Designing an antibody Fv against a YqaI-like protein

The target was a YqaI-like protein from Bacillaceae, or possibly one domain of it, with this sequence: MEHPTVTKLQKEGLPESKIYGTDACGDEVFEGDYILEHEGEIILECNALDYLVDILGAERKTAGK

Its site was strongly acidic. Part lay on strands and loops, where the carboxylates D27, E28 and D33 mixed with the less polar C25, F30, L44 and C46. Part lay on a helix, where D50 and D54 sat among L49, V53 and I55.

The starting binder was this Fv: VH: EVQLVESGAEVKKPGSSVKVSCKASGGTLDDDTISWVRQAPGQGLEWMGGIYLRSGNTNYAQKFQGRVTITADRSTSTVYMELSGLRSEDTAVYYCARRDPRGSGGALGLWGRGTLVTVSS VL: QSVLTQPPSASGTPGQRVTISCSGSSSNFESSPFYWYQQLPGTAPKLLIYRDSYRASGVPDRFSGSKSGTSASLAISGLRSEDEADYYCATKDIYTRQNVFGGGTKLTVL

Backbone model:
């Protein structure tokens, strides 16, 4: 199991703009991008909340309301 | 190849509603996110909200929450934005825009031509 | 409350380098991607820069973007008269899921 830090260092050594894949939210992922992996999907870090809400159906709420 | 085409310009009275359509031409909008952005004359860009077409989930700017409704018809690749309780300040060009798959989050890579909605008393 | 602040105007002469700043007021922007749009007079906006520093398709390499903390910068080198346009920075606050545009900068090429 790779730690996020190790993955970052490995990807920072690669040419930028080389396509790695597509994240679960439909965005292109480049080599060197920080990603999450969940149930066979890759997710750009900046898309984590979108993934939870739009893809996994989490309900965004304010506590107490 | 793909183009976004908004419905034609409209003139509306204060207090009424407007519903603008945005249709894909030369392709489809199956898994896309479509946003609506407006620009009042001489002013900057203002994000109103968006819809993820696969799920129908919407996300609205706080300023427009309760006044804006965004819907989609995936079979016709058409997205609609309805704004209610119109005021003179809502006079603007309304754009639809598609999320760029090479961007992350909110990058808008494909824009319609815009349609003018005029609210006059 | 999230705000992106740009200078209302900027100018340069052909061949020079100009930079346009974009200052974010929310700490949420530290982890949020930044974008830049060009709007030529009478036209829809066009994506120039996405995720801080990547150029959109067809954008010349004399346009470059960068980010530091909650602020972003657009640099245009080798300035040309056709660069005269309005420029908007934008971000998506990844915690509130709110998309924000800066107020825009009118670039004049003298």
């Amino acid at each position: 199991m790779e730690h996020p830090t190790v993955t970052k260092l490995q990807k920072e050594g690669l040419p930028e703009s080389k396509i790695y894949g597509t994240d679960a939210c439909g965005d292109e992922v480049f080599e060197g991008d920080y990603i999450l992996e969940h149930e066979g999907e890759i997710i750009l870090e900046c898309n984590a909340l979108d993934y939870l809400v739009d893809i996994l159906g989490a309900e965004r709420k304010t506590a107490g309301k | 190849e793909v183009q976004l085409v908004e419905s034609g310009a409209e003139v509306k009275k204060p207090g009424s509603s407007v519903k603008v359509s945005c249709k894909a031409s030369g392709g489809t909008l199956d898994d896309d996110t479509i946003s609506w952005v407006r620009q009042a004359p001489g002013q900057g860009l203002e994000w109103m909200g968006g819809i993820y077409l696969r799920s129908g989930n919407t996300n609205y700017a706080q300023k427009f929450q309760g006044r804006v409704t965004i819907t989609a018809d995936r079979s016709t690749s058409t997205v609609y934005m309805e704004l209610s309780g119109l005021r003179s300040e809502d006079t603007a060009v309304y754009y639809c825009a598609r999320r760029d798959p090479r961007g992350s989050g909110g990058a808008l890579g494909l824009w319609g031509r815009g349609t003018l909605v005029t609210v006059s008393s | 409350q999230s705000v992106l602040t740009q200078p209302p105007s900027a100018s340069g002469t052909p061949g020079q380098r100009v930079t346009i700043s974009c200052s974010g007021s929310s700490s949420n922007f530290e982890s949020s991607p930044f974008y830049w749009y060009q709007q030529l007079p009478g036209t829809a906006p066009k994506l120039l820069i996405y995720r801080d520093s990547y150029r959109a398709s067809g954008v010349p390499d004399r346009f470059s973007g960068s980010k530091s903390g909650t602020s972003a910068s657009l640099a245009i080198s080798g300035l040309r008269s056709e660069d005269e346009a309005d420029y908007y920075c934008a971000t998506k606050d990844i915690y509130t899921r709110q998309n924000v545009f800066g107020g825009g900068t009118k670039l004049t090429v003298l």

Every structure described here, and every gain, loss or tie, came from computation, not measurement. Numbering runs sequentially along each chain. Binder residues carry VH or VL, and residues without a prefix belong to the target.

Step 1 combined VH G103->Q, VL Y54->V and VL R97->N, and predicted affinity decreased sharply. In the starting design, VL Y54 in CDR-L2 lay against F30, and VL R97 in CDR-L3 rested on L49 and V53 while forming salt bridges with D50 and D54. VH G103 in CDR-H3 only grazed D27. The variant could not be placed reliably, so its contacts were unknown. Giving up an aromatic ring and a positive charge may both have mattered.

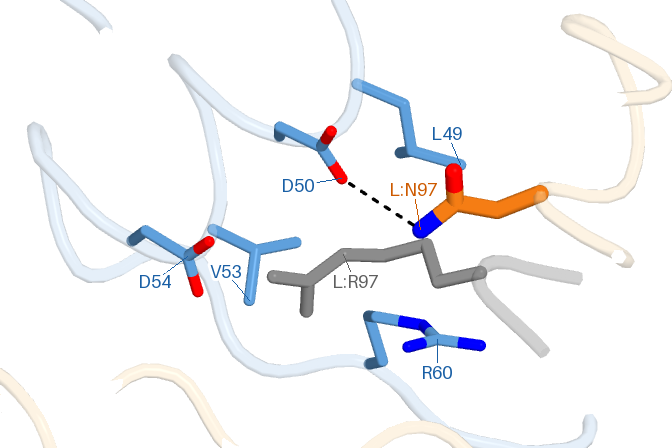
VL R97->N is shown near L49, D50, V53, D54 and R60, with the old side chain gray, the new one orange and target residues blue. Dashes in these pictures mark polar contacts in a single prediction; the text follows the consensus of the predictions, so the two can differ.

Step 2 made the single swap VH Y52->F, which ranked about level with the start and was not kept. Both rings at this CDR-H2 position packed against D54 and I55, although VH R102 lost its packing on E28. The tyrosine hydroxyl appeared to contribute little.

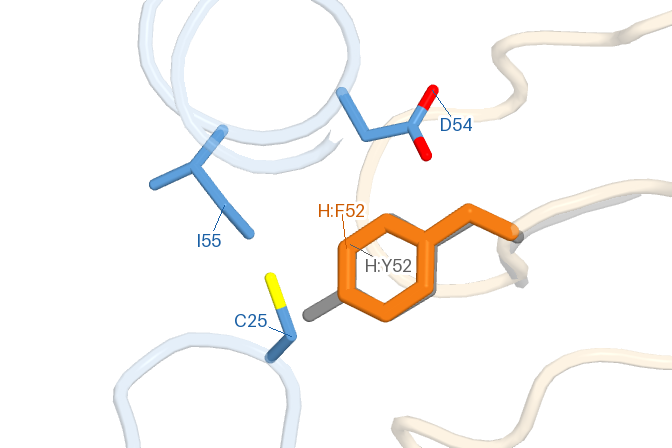
VH Y52->F is shown with C25, D54 and I55.

In step 3, VH Y52->S, VL R51->Y and VL I94->V together underperformed badly in silico. Previously, VH Y52 had covered D54 and I55, VL R51 in CDR-L2 had touched F30 and paired with D33, and VL I94 in CDR-L3 had met C46. No trustworthy binding geometry emerged for the variant. Shrinking two packing side chains while removing a charge plausibly cost too much, but the swaps could not be judged separately.

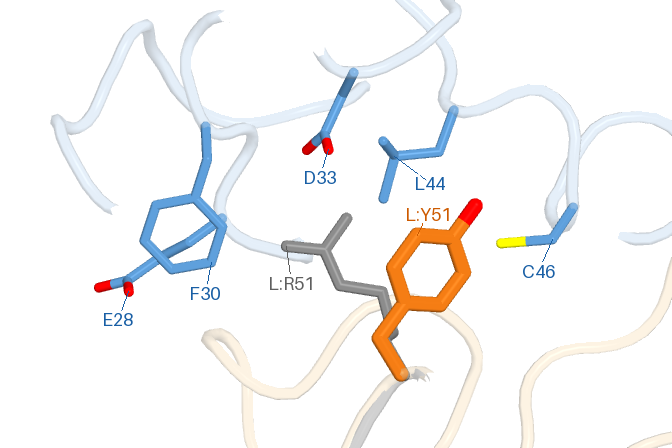
VL R51->Y is shown near E28, F30, D33, L44 and C46, with the variant laid onto the earlier design's pose.

Step 4 introduced VH R102->K, VH S104->R and VL R51->W, and the predicted effect was negative. In CDR-H3, VH K102 added a salt bridge to the existing contact with E28. VH R104, replacing a serine that scarcely reached the target, packed against F30 and L44 and paired with D33. VL W51 gave up the arginine's contacts with F30 and D33 and met C46, and the binder shifted on the target. VH R104 had thus largely taken over the partners of VL R51, and the contacts alone did not explain the decline.

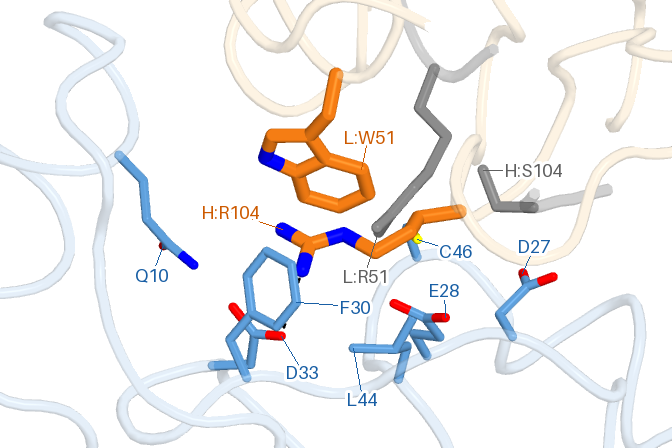
VH S104->R and VL R51->W are shown with Q10, D27, E28, F30, D33, L44 and C46.

Step 5 tested VL R97->I alone, and predicted affinity decreased. Isoleucine packed against L49 and D50 but lost V53 and both salt bridges. VL K92 gained hydrogen bonds to N47 and the C46 backbone, while VL Y95 lost its backbone bond to R60. Arginine probably suited this spot because its aliphatic stem could lie on the helix's hydrophobic residues while its charged tip reached the aspartates.

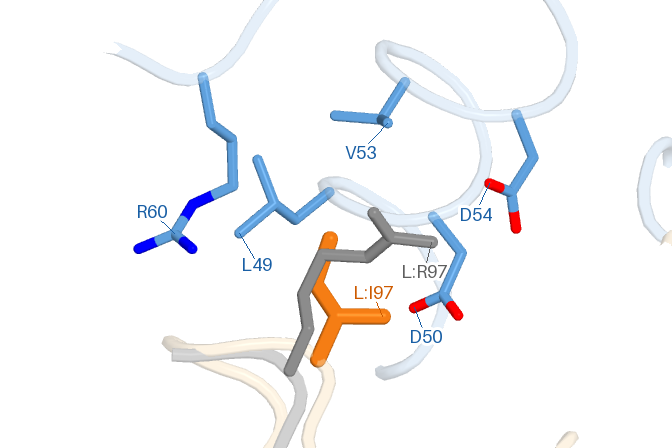
VL R97->I is shown with L49, D50, V53, D54 and R60.

With VH G105->R in step 6, predicted affinity increased. Glycine at this CDR-H3 position had offered only a backbone hydrogen bond to D27. Arginine kept that bond, packed against C25 and D50, and formed salt bridges with D50 and D54. Nearby, VH N57 gained a hydrogen bond to D54, VH R99 moved its backbone partner from C25 to G26, and VL R51 traded F30 for L44. The acidic helix apparently had room for another positive charge. This variant became the best design so far.

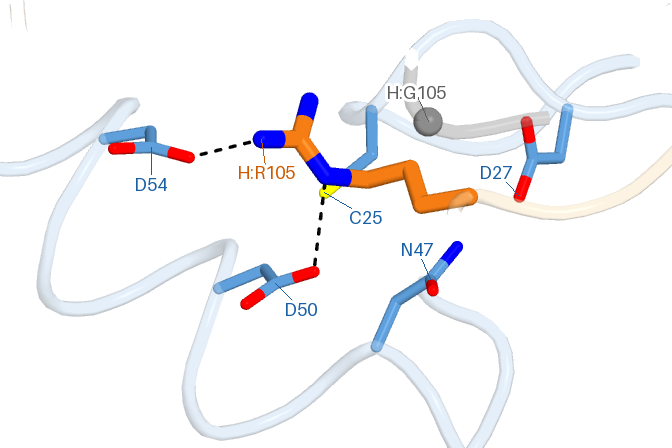
VH G105->R is shown with C25, D27, N47, D50 and D54.

Step 7 brought in VH S104->F, VH R105->Q and VL I94->F, and it ranked far below the best design so far. VH Q105 hydrogen-bonded to D27 and the C25 backbone but no longer paired with D50 or D54. VH F104 reached L44 and C46, which the serine had not, and VL F94 met C46 as isoleucine had. The pose moved, and VL P33 lost C46. The missing salt bridges were a likely cost, though the two new rings may also have displaced the binder.

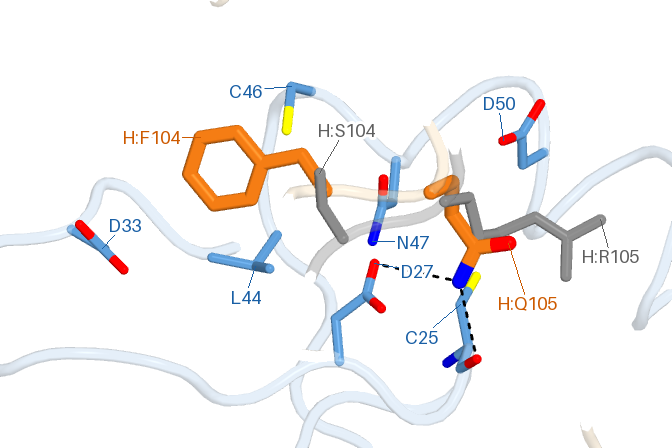
VH R105->Q and VH S104->F are shown with C25, D27, D33, L44, C46, N47 and D50.

The swaps of step 8, VH R99->T, VL S31->L and VL K92->Y, underperformed in silico. VH R99 in CDR-H3 had paired with D27 and bonded to the G26 backbone, whereas threonine made no lasting contact. In CDR-L3, VL Y92 replaced the lysine's salt bridge to D50 with packing and a neutral hydrogen bond. VL position 31 in CDR-L1 had no stable partner either way. Removing two positive charges from an acidic interface was the simplest explanation.

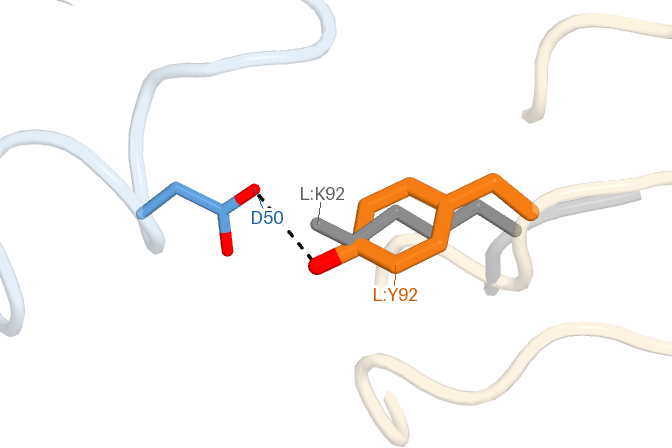
VL K92->Y is shown with D50.

For VH D32->N in step 9, the predicted effect was negative. Neither residue at this CDR-H1 position held a contact with the target, so the interface offered no explanation. Removing a negative charge was evidently no guarantee of a gain, even against an acidic partner.

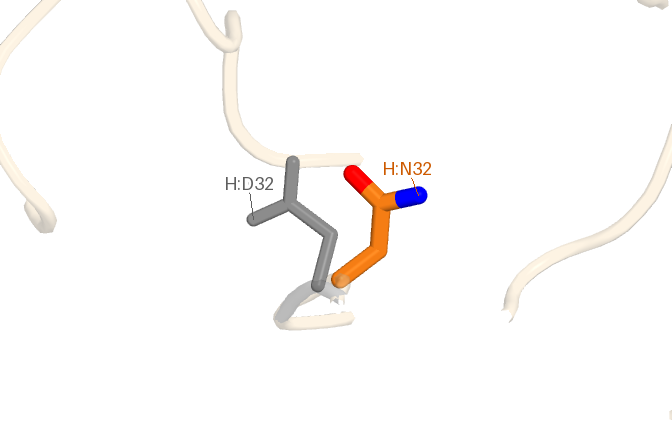
VH D32->N is shown, with no target residue close enough to be drawn.

Step 10 joined VH R54->G, VH S55->D and VL Y54->Q, and predicted affinity decreased. VH position 54 in CDR-H2 made no consistent contact before or after. Its neighbor VH S55 had just brushed the target's D54, and aspartate now put a like charge there. VL Y54 had packed against S17 and F30 and hydrogen-bonded to D33, but glutamine kept only F30. Repulsion and lost contacts may have outweighed a new hydrogen bond from VL Y50 to E28 and the return of VL R51 to F30.

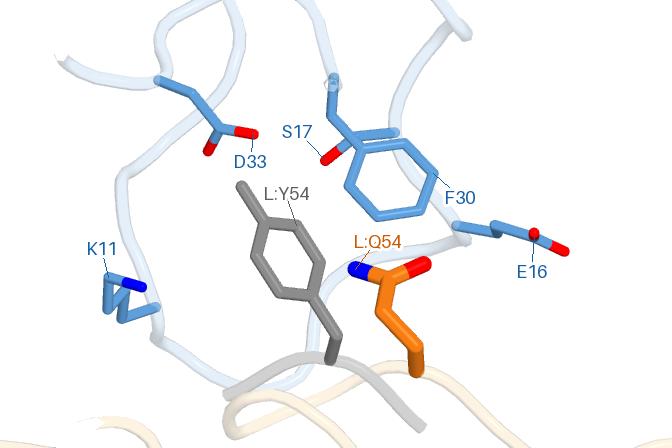
VL Y54->Q is shown with K11, E16, S17, F30 and D33.

In step 11, the combination of VH R102->Y, VH S104->T and VL R97->W ranked much lower. VH Y102 still lay against E28, and VH T104 packed on D27 where serine had only skimmed it. VL W97 spread across L49, D50, V53 and R60 but could not form the salt bridges with D50 and D54, and the binder changed position. As in step 5, hydrophobic packing seemed a poor substitute for arginine, although the VH swaps may have shared in the loss.

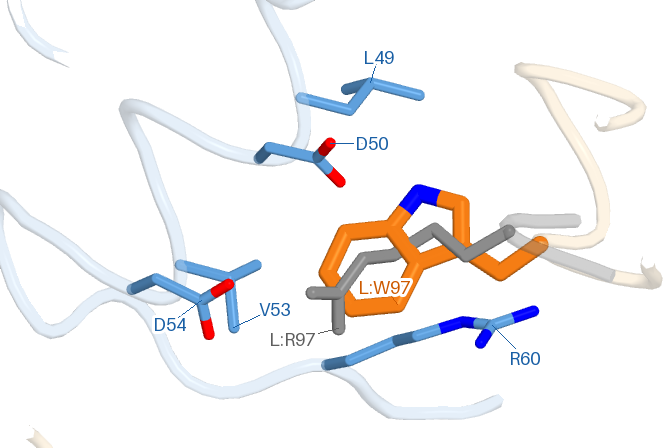
VL R97->W is shown with L49, D50, V53, D54 and R60.

Step 12 combined VH Y52->F, VH P101->G and VL Q98->R, and it outperformed the best design so far in silico. VH F52 kept D54 but not I55. VH P101 had been marginally in contact with G26 and E28, while neither VH G101 nor either residue at VL position 98 in CDR-L3 engaged the target steadily. Elsewhere, VH R102 gained a backbone-to-backbone hydrogen bond with E28, and the framework residue VL Y50 also bonded to E28. Glycine may have let CDR-H3 settle against the strand, and the extra arginine may have added long-range attraction, but neither was tested alone. All three swaps were carried forward.

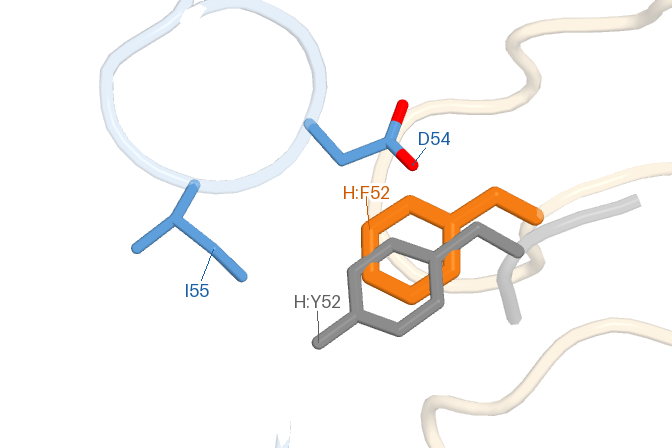
VH Y52->F is shown with D54 and I55.

Step 13 made the swaps VH F52->L, VL S31->T and VL Y95->T, and the predicted effect was negative. Each kept its role: VH L52 packed against D54, VL T31 grazed C46, and VL T95 in CDR-L3 held the backbone bond to R60. However, the hydrogen bonds from VH N57 to D54 and from VL Y50 to E28 disappeared. Replacing two rings with smaller side chains may have loosened the fit.

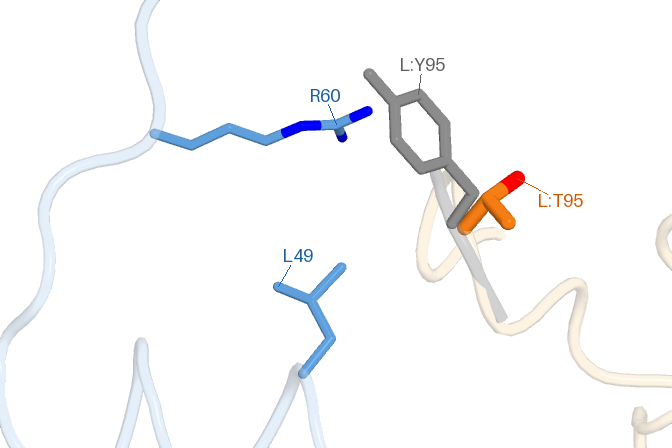
VL Y95->T is shown with L49 and R60.

With VH T33->A, VH G101->P and VL S31->G in step 14, predicted affinity decreased steeply. VH position 33 in CDR-H1 remained without a stable partner, and VL position 31 still only brushed C46. The restored proline made a backbone hydrogen bond with E28, while VH R102 and VL Y50 lost theirs to that residue. This fit a preference for glycine at VH position 101, but the other swaps could have altered their own loops.

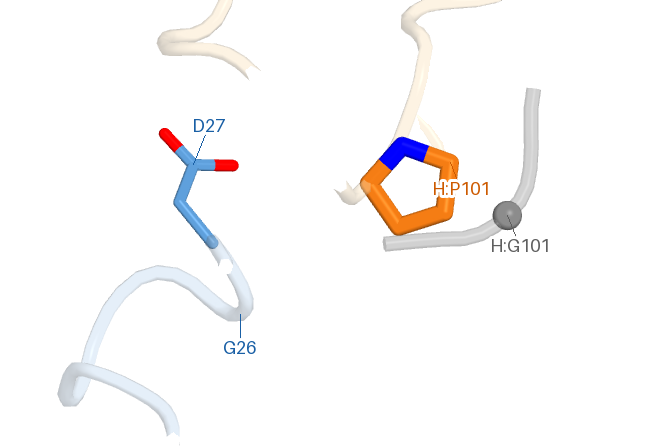
VH G101->P is shown near G26 and D27, with the old binder laid onto the new pose.

Step 15, VL Y95->F, left predicted affinity essentially unchanged and was not kept. The hydrogen bond to R60 came from the binder's backbone and survived, so the hydroxyl appeared dispensable.

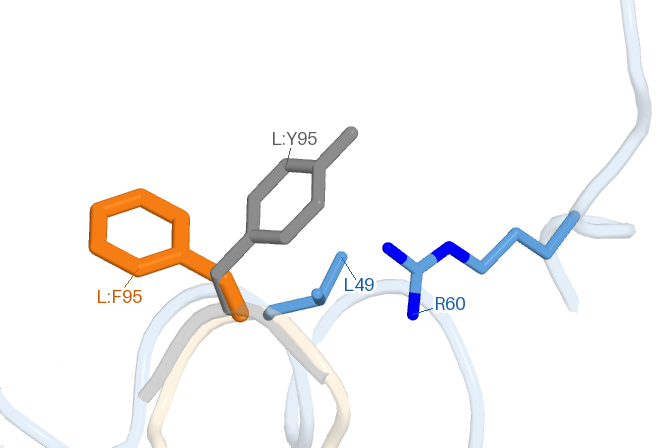
VL Y95->F is shown with L49 and R60.

In step 16, VH R105->E ranked lower. The backbone bond to D27 persisted, but the salt bridges and packing were gone, and a carboxylate now sat close to D27, D50 and D54. VH R102 and VL Y50 also lost their hydrogen bonds to E28. Read alongside the glycine and glutamine variants, this pointed to a preference for positive charge here.

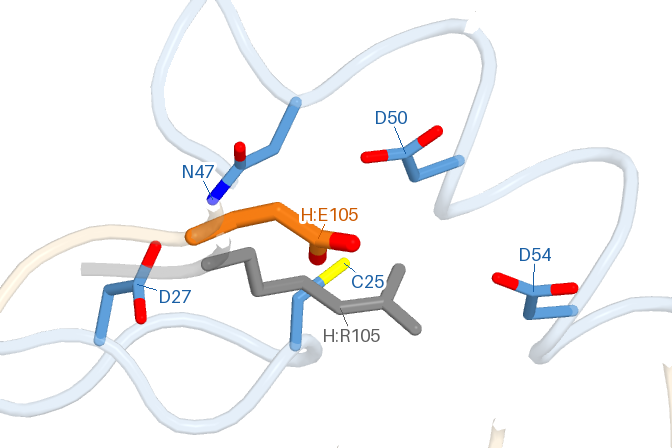
VH R105->E is shown with C25, D27, N47, D50 and D54.

Step 17 tested VL Y54->T, and the predicted effect was strongly negative. Tyrosine had packed against S17 and F30 and hydrogen-bonded to D33, whereas threonine held none of these. VL P33 also lost C46, VL R51 slipped from L44 to F30, and VH R102 lost its backbone bond with E28. Threonine has a hydroxyl too, but probably lacked the reach and flat surface to anchor this edge of the interface.

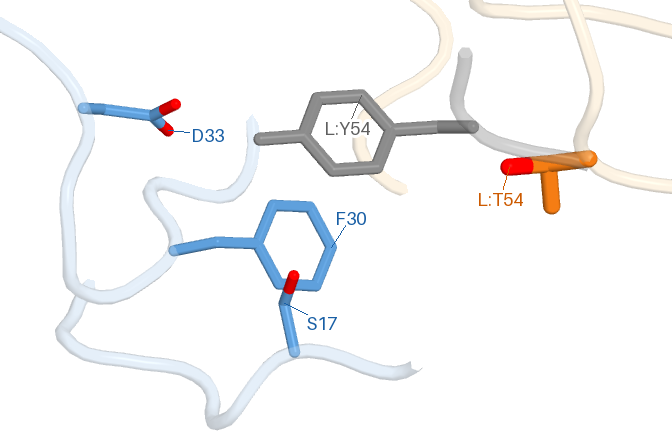
VL Y54->T is shown with S17, F30 and D33.

The best design overall came from step 12 and carried VH Y52->F, VH P101->G, VH G105->R and VL Q98->R. It ranked far above the start in silico, with a moderately confident predicted interface. Its sequence was: VH: EVQLVESGAEVKKPGSSVKVSCKASGGTLDDDTISWVRQAPGQGLEWMGGIFLRSGNTNYAQKFQGRVTITADRSTSTVYMELSGLRSEDTAVYYCARRDGRGSRGALGLWGRGTLVTVSS VL: QSVLTQPPSASGTPGQRVTISCSGSSSNFESSPFYWYQQLPGTAPKLLIYRDSYRASGVPDRFSGSKSGTSASLAISGLRSEDEADYYCATKDIYTRRNVFGGGTKLTVL

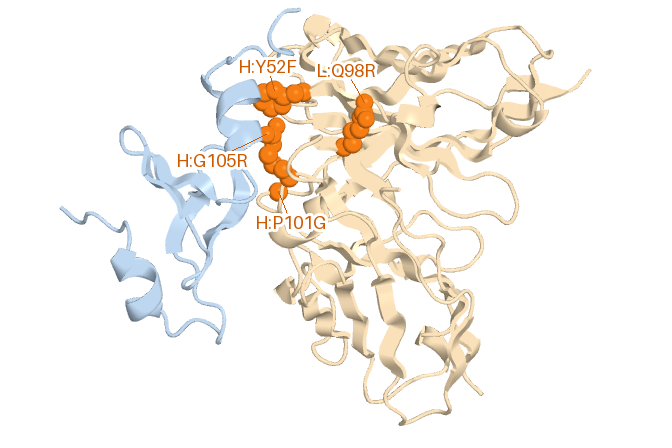
The whole final complex is shown with the target pale blue, the binder pale orange and the side chains that differ from the start as orange spheres.

Overall, the predictions favored long, positively charged side chains placed against the target's carboxylates. The clearest cases were VH R105 and VL R97, each pairing with D50 and D54 while packing against nearby residues. VH R99 at D27, VL K92 at D50 and VL R51 at D33 followed the same pattern, though they were only changed in combinations. The predictions also favored tyrosine at VL position 54, spanning S17, F30 and D33. With weaker support, they favored an aromatic ring at VH position 52 and glycine at VH position 101, while either tyrosine or phenylalanine served at VL position 95. They disfavored acidic residues facing D27, D50 or D54, trading salt bridges for hydrophobic bulk, and shortening the tyrosine that covered F30.